# Fitting a nanobody to a helical face of EngB

A tryptophan sits among nonpolar side chains, bordered by lysines and acidic residues, on a largely helical face of the probable GTP-binding protein EngB from Thermoanaerobter pseudethanolicus.

Target sequence: MKIKTVEFARSAFNEEQYPKDNLPQIVIVGRSNVGKSTLINTVLNRKNLAKTSSRPGKTRGINFYLINNKFYLVDLPGYGYAKVSKEMKKQWAHNIETFLNTSQNLRHGLFLIDIRRNPTEDDFLMINWFKHKNLPFTVVLTKADKVNKSESRKAVEDICKIFKINREEVIIFSALEKMGVSQVLSIFEKYA

Starting nanobody: EVQLVESGGGLVQPGGSLRLSCAASGFAFILYAMSWVRQAPGKGLEWIGRISIRGITKYNPSLESLVTISRDNSKNTLYLQMNSLRAEDTATYYCAREELFIGGNDIDDLDYWGQGTTVTVSS

The predicted pose of the binder on its target:
């Protein structure tokens, strides 16, 4: 897919603020600091479209990016943020649960995991949600420039065993080396 | 609606063993960490332990030699195995669901509770 237009459509904090059209949605999910904003900016060939900063005490919204006027790339707030209040964490969880339960146009999930780290409980929760809904997903192993080829192969094998998925459902990605960009764009082409 | 139904309680002699079950319905069981809590007569709530969605357990240190928590996701069922039961283990035993993404061992993080099943340890 060629990215022709990219527009930040909105940030949603409740379900009344979700897009009301019937456009397909592809969600991006990952732990805070996994490289999600960097992947979004790299794949969409944009500078500073997705912000990497988080501010203590701020409620984080679900960001909708309209791509080619055809589909939304949906940026979910990162999970596993240790420096937030329990109340903010509950509100964040409620917002994610509401989106995942009420979205009718969700077609695919991109699940970002740092290639150097073991999956977390929240990674399992999010992937199990897609499995429960029979929704297709892809695991994107980020920061692949930080490991050698042997470590990369082992990480893919481990992810396939852990989540009981095939190698076709795993992308090795590096923003620095532009690795995996074409495979992510192919996911947009297939599910958008 | 979310439902948690405990079973397997009853009268048992000191030193005996008992397995409690909790049947879950009305929600996606595989997405939730689950907990067991008990309340002895005239006492407050006592957290027993939890099991994560991956099957990783954590127990109240005072009870961990007596209990084992397991889950069967294909049956939407949570289990509590109790061994070497004592009179002070007489209580109502509750199955409870943890709030998503919270990841705590705090009773305040449990959003739905079963009705409980009573275990009496008596000669």
């Amino acid at each position: 897919m060629k990215i022709k237009t990219v527009e930040f459509a909105r940030s949603a904090f409740n379900e009344e603020q979700y897009p009301k059209d019937n456009l397909p949605q592809i969600v991006i999910v990952g732990r805070s600091n996994v490289g999600k904003s960097t992947l979004i900016n790299t794949v969409l060939n944009r500078k500073n479209l997705a912000k990497t900063s988080s501010r203590p005490g701020k409620t984080r919204g679900i960001n909708f990016y309209l791509i080619n006027n055809k589909f939304y790339l949906v940026d979910l707030p990162g999970y596993g943020y240790a420096k937030v209040s329990k109340e903010m964490k509950k509100q964040w969880a409620h917002n994610i649960e509401t989106f995942l339960n009420t979205s009718q146009n969700l077609r695919h999930g991109l699940f970002l995991i740092d290639i150097r780290r073991n999956p977390t409980e929240d990674d399992f929760l999010m992937i199990n949600w897609f499995k429960h809904k029979n929704l297709p997903f892809t695991v994107v192993l980020t920061k692949a420039d930080k490991v050698n080829k042997s470590e990369s192969r082992k990480a893919v094998e481990d992810i396939c065993k852990i989540f009981k998925i095939n190698r076709e459902e795993v992308i090795i990605f590096s923003a620095l080396e532009k690795m995996g960009v074409s495979q992510v764009l192919s996911i947009f082409e297939k599910y958008a | 609606e979310v439902q948690l139904v405990e079973s397997g309680g009853g009268l048992v002699q000191p030193g005996g063993s008992l397995r409690l079950s909790c049947a879950a319905s009305g929600f996606a069981f595989i997405l939730y960490a689950m907990s067991w809590v008990r309340q002895a007569p005239g006492k407050g709530l006592e957290w027993i332990g939890r099991i994560s969605i991956r099957g990783i357990t954590k127990y109240n240190p005072s009870l961990e030699s007596l209990v084992t928590i397991s889950r069967d996701n294909s049956k939407n069922t949570l289990y509590l195995q109790m061994n070497s039961l004592r009179a002070e283990d007489t209580a109502t035993y509750y199955c409870a669901r943890e709030e998503l993404f919270i990841g705590g061992n705090d009773i305040d993080d449990l959003d739905y509770w079963g009705q409980g099943t009573t275990v009496t340890v008596s000669s």

All structures and binding effects here are computed, not measured. Numbering is sequential along each chain and follows no antibody scheme.

That tryptophan, target W129, meets the binder's L31 and L100. Binder F101 lies against target W92, A93, L125 and M126. CDR2 covers target E121, F124 and L125, while acidic CDR3 residues pair with target K86 and K90.

## F29→L/I53→V/E99→M

Predicted affinity rises with these replacements, one in each CDR, and the variant becomes the current lead. M99 gives up the salt bridge to target K90 but still rests against it, plausibly along the lysine's hydrocarbon stem. V53 keeps the backbone hydrogen bond to target E121 and loses F124. Position 29 has no steady contact either way.

Elsewhere, binder Y32 reaches target E97 and W129, and binder L31 reaches H132, while binder R54 loses its salt bridge to E121. No single replacement can take the credit.

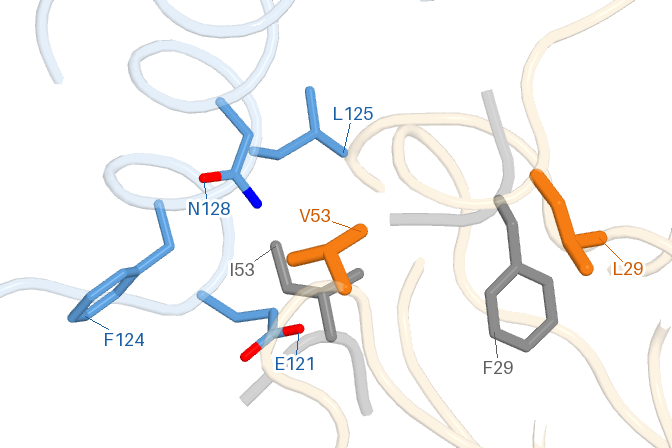
I53→V and F29→L with target E121, F124, L125 and N128, showing old side chains in gray, new ones in orange and target residues in blue. Only one of the repeated predictions is pictured each time, with dashes for its possible hydrogen bonds; the text goes by what most predictions agree on, which may be fewer bonds.

## V53→I

Restoring isoleucine in CDR2 leaves predicted binding about the same, so the current lead keeps valine. The extra carbon recovers target F124 while E121 and L125 stay in contact, suggesting that this added packing is worth little.

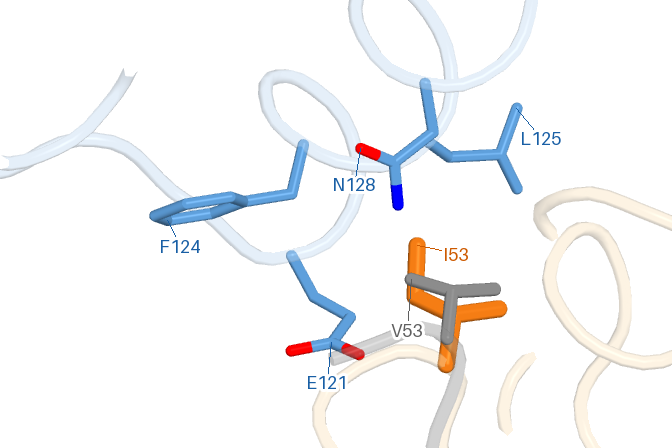
V53→I with target E121, F124, L125 and N128.

## L31→F/I56→N/F101→M

This variant scores far below the current lead and is dropped. It cannot be placed reliably on the target, so only the old contacts guide us. In CDR1, L31 fits against target N128, W129 and H132. In CDR3, F101 occupies a mostly nonpolar patch including target Y79, I96, L125 and M126. CDR2's I56 has no steady contact. Crowding at 31 or losing the ring at 101 could each be responsible.

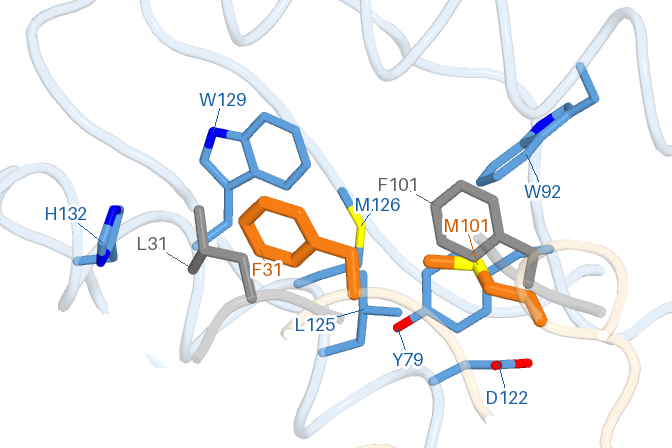
F101→M and L31→F with target Y79, W92, M126, W129 and H132.

## E98→M/I102→G

This CDR3 pair outperforms the current lead in silico and takes its place. Neither residue at 98 steadily touches the target. I102 lies against target K89 and K90, whereas glycine only grazes K89, but its flexibility may let the loop settle differently. Binder M99 and D109 now engage target K89, and binder R54 regains its salt bridge to E121. Meanwhile, binder V53 lets go of E121, and F101 of L125.

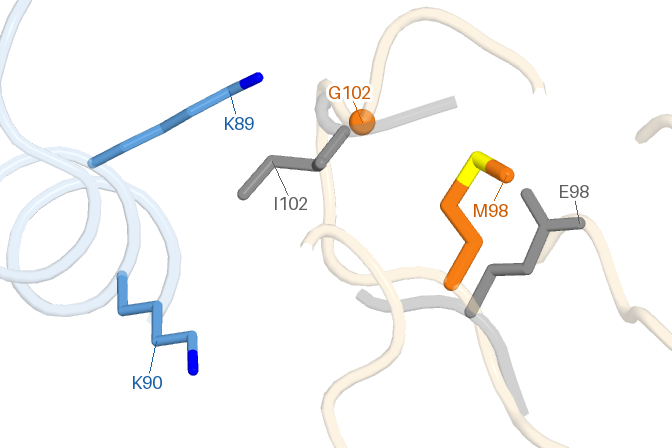
I102→G and E98→M with target K89 and K90.

## M98→E

With glutamate back at 98, predicted binding is slightly stronger, and the reversion is carried forward. Contacts do not explain it, since neither side chain holds the target. The current lead now differs from the first variant only by G102, which points to glycine as the source of the previous gain.

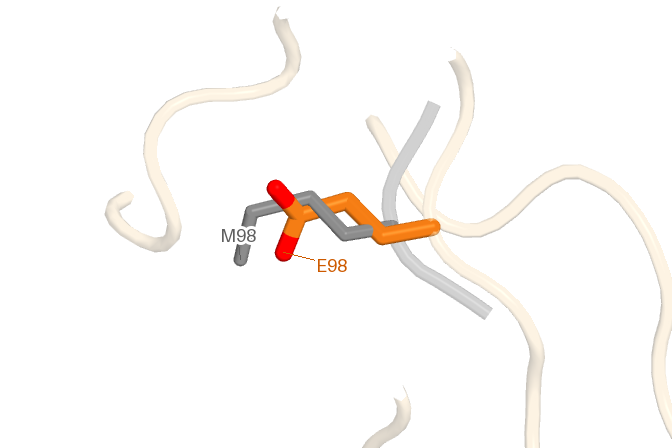
M98→E, with no target residue close enough to draw.

## V53→N/L100→H/F101→E

Predicted affinity falls sharply with these replacements, and the current lead stands. No trustworthy bound arrangement emerges. All three original side chains cover nonpolar target surface: V53 at L125, L100 at I96, L125 and W129, and F101 at Y79, W92, I96 and M126. Burying polar groups there is probably costly, and a glutamate at 101 could also repel target D122.

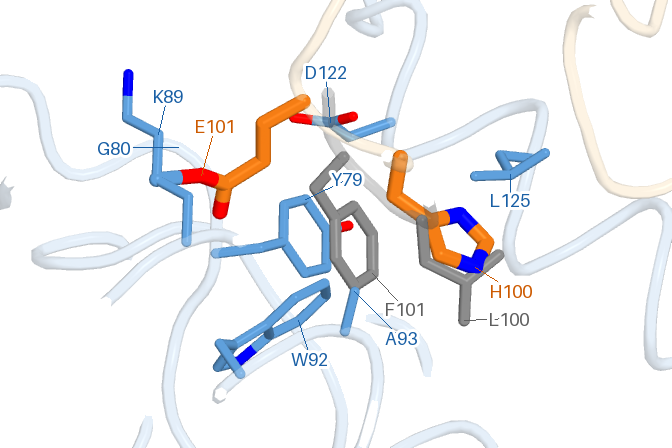
F101→E and L100→H with target Y79, W92, A93, D122 and L125.

## L29→F/K58→N/M99→I

The combination underperforms the current lead in silico and is set aside. Positions 29 in CDR1 and 58 in CDR2 make no steady contact before or after. I99 touches the same target residues as methionine, K89, K90 and A93, but binder F101 loses target I96. A branched residue at 99 may shift the loop, though indirect effects of the other replacements remain possible.

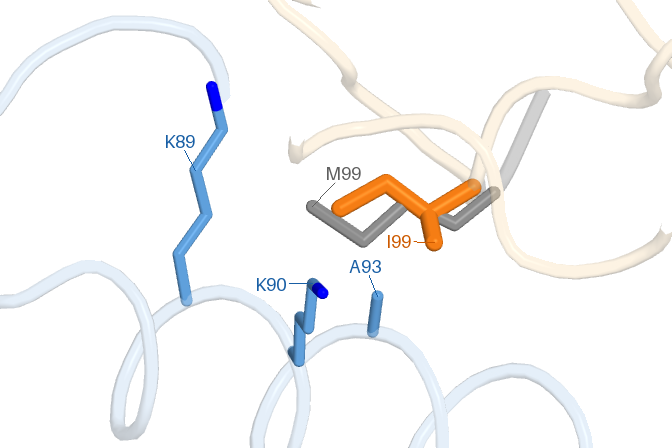
M99→I with target K89, K90 and A93.

## V53→K/D106→Q

Predicted binding is much weaker for this pair, and neither replacement is kept. K53 still touches target L125, reaches E121 and forms a salt bridge with D122. In CDR3, neutral Q106 forfeits the salt bridge to target K86, and binder D108 loses its backbone hydrogen bond to K90. The new ion pair may not repay those losses or the cost of partly burying a lysine.

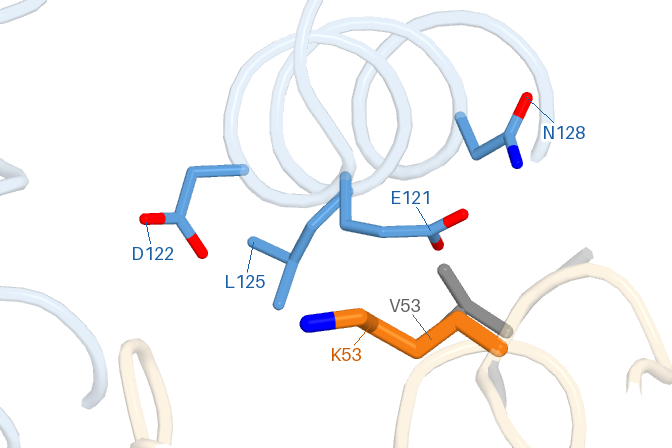
V53→K with target E121, D122, L125 and N128.

## V53→Y/D108→Q

This variant scores below the current lead, which is retained. Y53 hydrogen-bonds to target E121 and covers F124 and L125, yet binder A28, L31 and R54 each lose some packing, as if the ring displaces its neighbours. In CDR3, Q108 preserves the backbone hydrogen bond to target K90 but loses the salt bridge to K86. Either replacement could carry the cost.

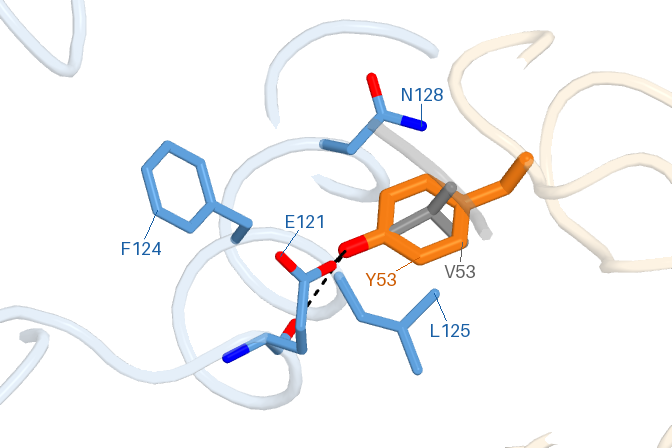
V53→Y with target E121, F124, L125 and N128.

## A28→P/A33→R/N105→D

Predicted affinity falls, and these replacements are discarded. In CDR1, proline touches target H132 as alanine does, and R33 adds a salt bridge to target D122 where alanine has no steady contact. CDR3 position 105 remains unengaged. Binder F101 loses target I96, and binder D108 loses its hydrogen bond to K90. Since F101 also borders D122, the arginine may disturb its seating.

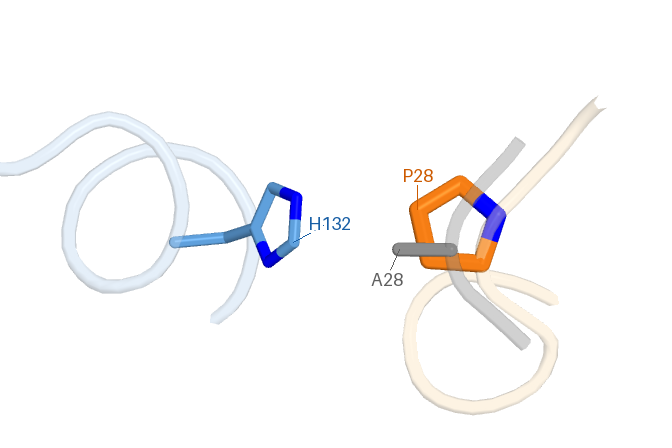
A28→P with target H132.

## V53→I/L100→S/F101→M

In silico, this variant underperforms by a wide margin and leaves the current lead in place. Its position on the target is too uncertain to assign contacts. Isoleucine at 53 is roughly neutral in the earlier comparison, so suspicion falls on CDR3. Serine cannot match leucine's coverage of target I96, L125 and W129, and methionine lacks the flat ring that meets Y79 and W92.

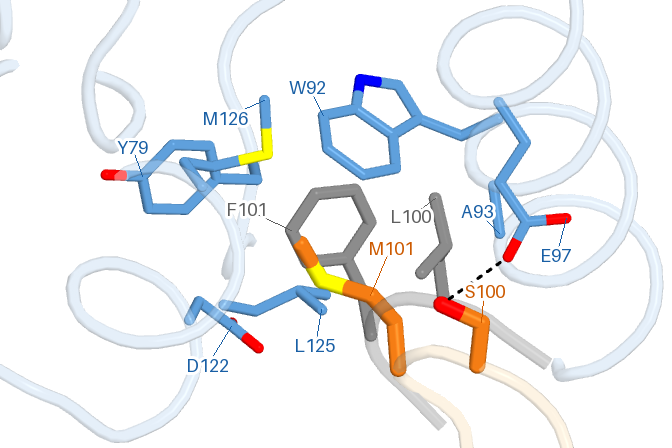
F101→M and L100→S with target Y79, W92, E97, L125 and M126.

## Y32→H/D108→W

The pair scores about level with the current lead and is not adopted. In CDR1, Y32 hydrogen-bonds to target E97 and leans on W129, while histidine only brushes them. W108 lies against target K86, giving up aspartate's salt bridge there and the hydrogen bond to K90. New contacts from binder R50, S52 and V53 to target E121 may offset the losses.

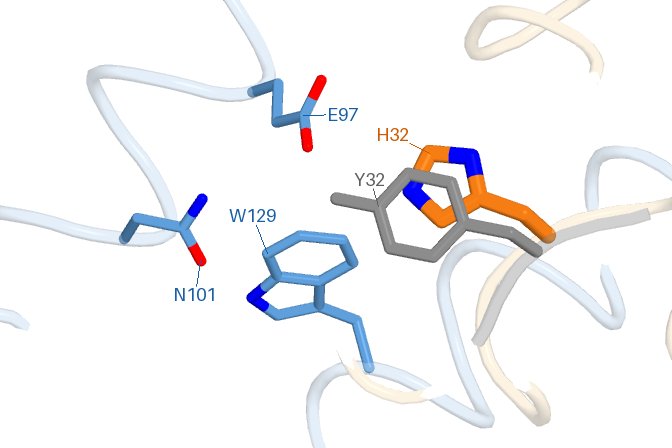
Y32→H with target E97, N101 and W129.

## A33→R/M99→V/N105→D

Predicted binding is weaker, so the current lead stays. R33 again pairs with target D122, and D105 again finds no steady partner. The shorter V99 keeps target K90 but loses K89 and A93, while binder D108 loses its hydrogen bond to K90. Reduced reach at 99 may matter, but R33 and D105 also appear in a lower-scoring variant that retains methionine.

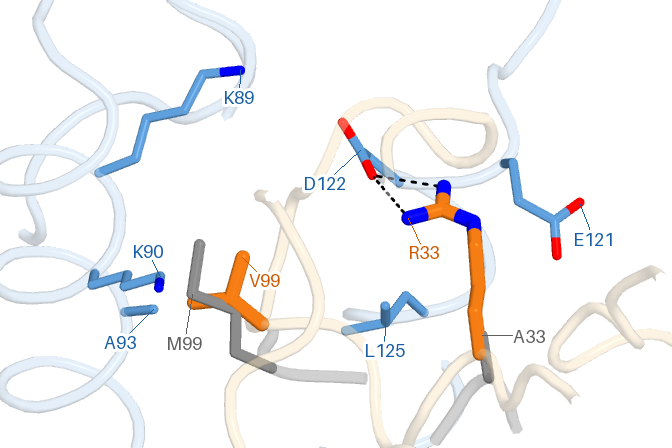
M99→V and A33→R with target K89, K90, A93, E121 and D122.

## R54→Y/D111→R

Predicted affinity falls steeply, and the variant is rejected. In CDR2, Y54 exchanges the salt bridge to target E121 for hydrogen bonds to N128 and the F124 backbone. In CDR3, R111 removes a like-charge approach to target E97 and hydrogen-bonds to H94 and the K90 backbone. However, binder V53 loses target L125, and F101 loses I96. The lost ion pair and nonpolar packing plausibly outweigh the new bonds.

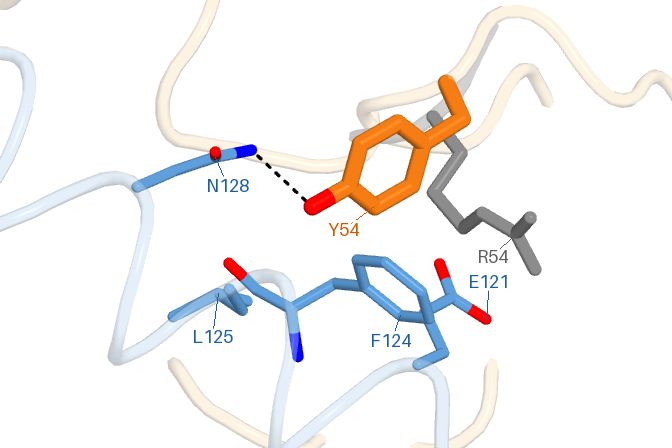
R54→Y with target E121, F124, L125 and N128.

## What EngB wants from a binder

The best design overall carries F29→L/I53→V/E99→M/I102→G. It scores far above the start, with moderate confidence in its predicted interface.

Final nanobody: EVQLVESGGGLVQPGGSLRLSCAASGFALILYAMSWVRQAPGKGLEWIGRISVRGITKYNPSLESLVTISRDNSKNTLYLQMNSLRAEDTATYYCAREMLFGGGNDIDDLDYWGQGTTVTVSS

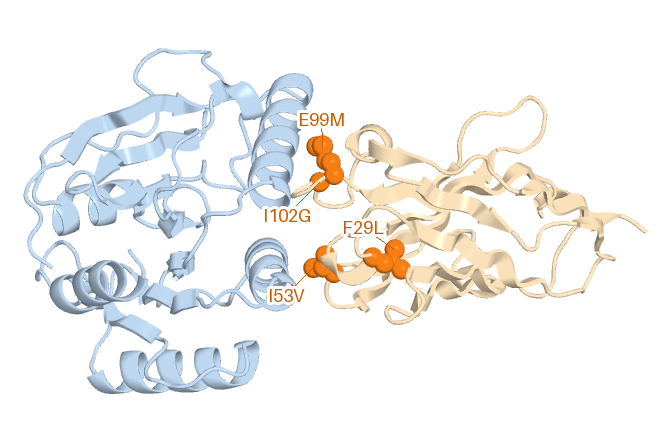
The final complex, with the target pale blue, the binder pale orange and side chains that differ from the start as orange spheres.

The predictions favor a nonpolar CDR3 centre, with leucine at 100 against target I96, L125 and W129, and phenylalanine at 101 against Y79, W92 and M126. They favor flanking it with a long, unbranched methionine at 99 and glycine at 102. Binder L31 and Y32 cover target W129, and a modest aliphatic residue at 53, valine or isoleucine, suits L125.

At the rim, they favor complementary charge: binder R54 toward target E121, and aspartates at 106, 108 and 109 toward K86 and K89, although 108, like 32, shows some tolerance.

They disfavor variants that make the centre polar, remove the ring at 101, put lysine or tyrosine at 53, or gain polar contacts while losing central packing. Most of these preferences come from combined replacements, so they are firmer as a pattern than for any single residue.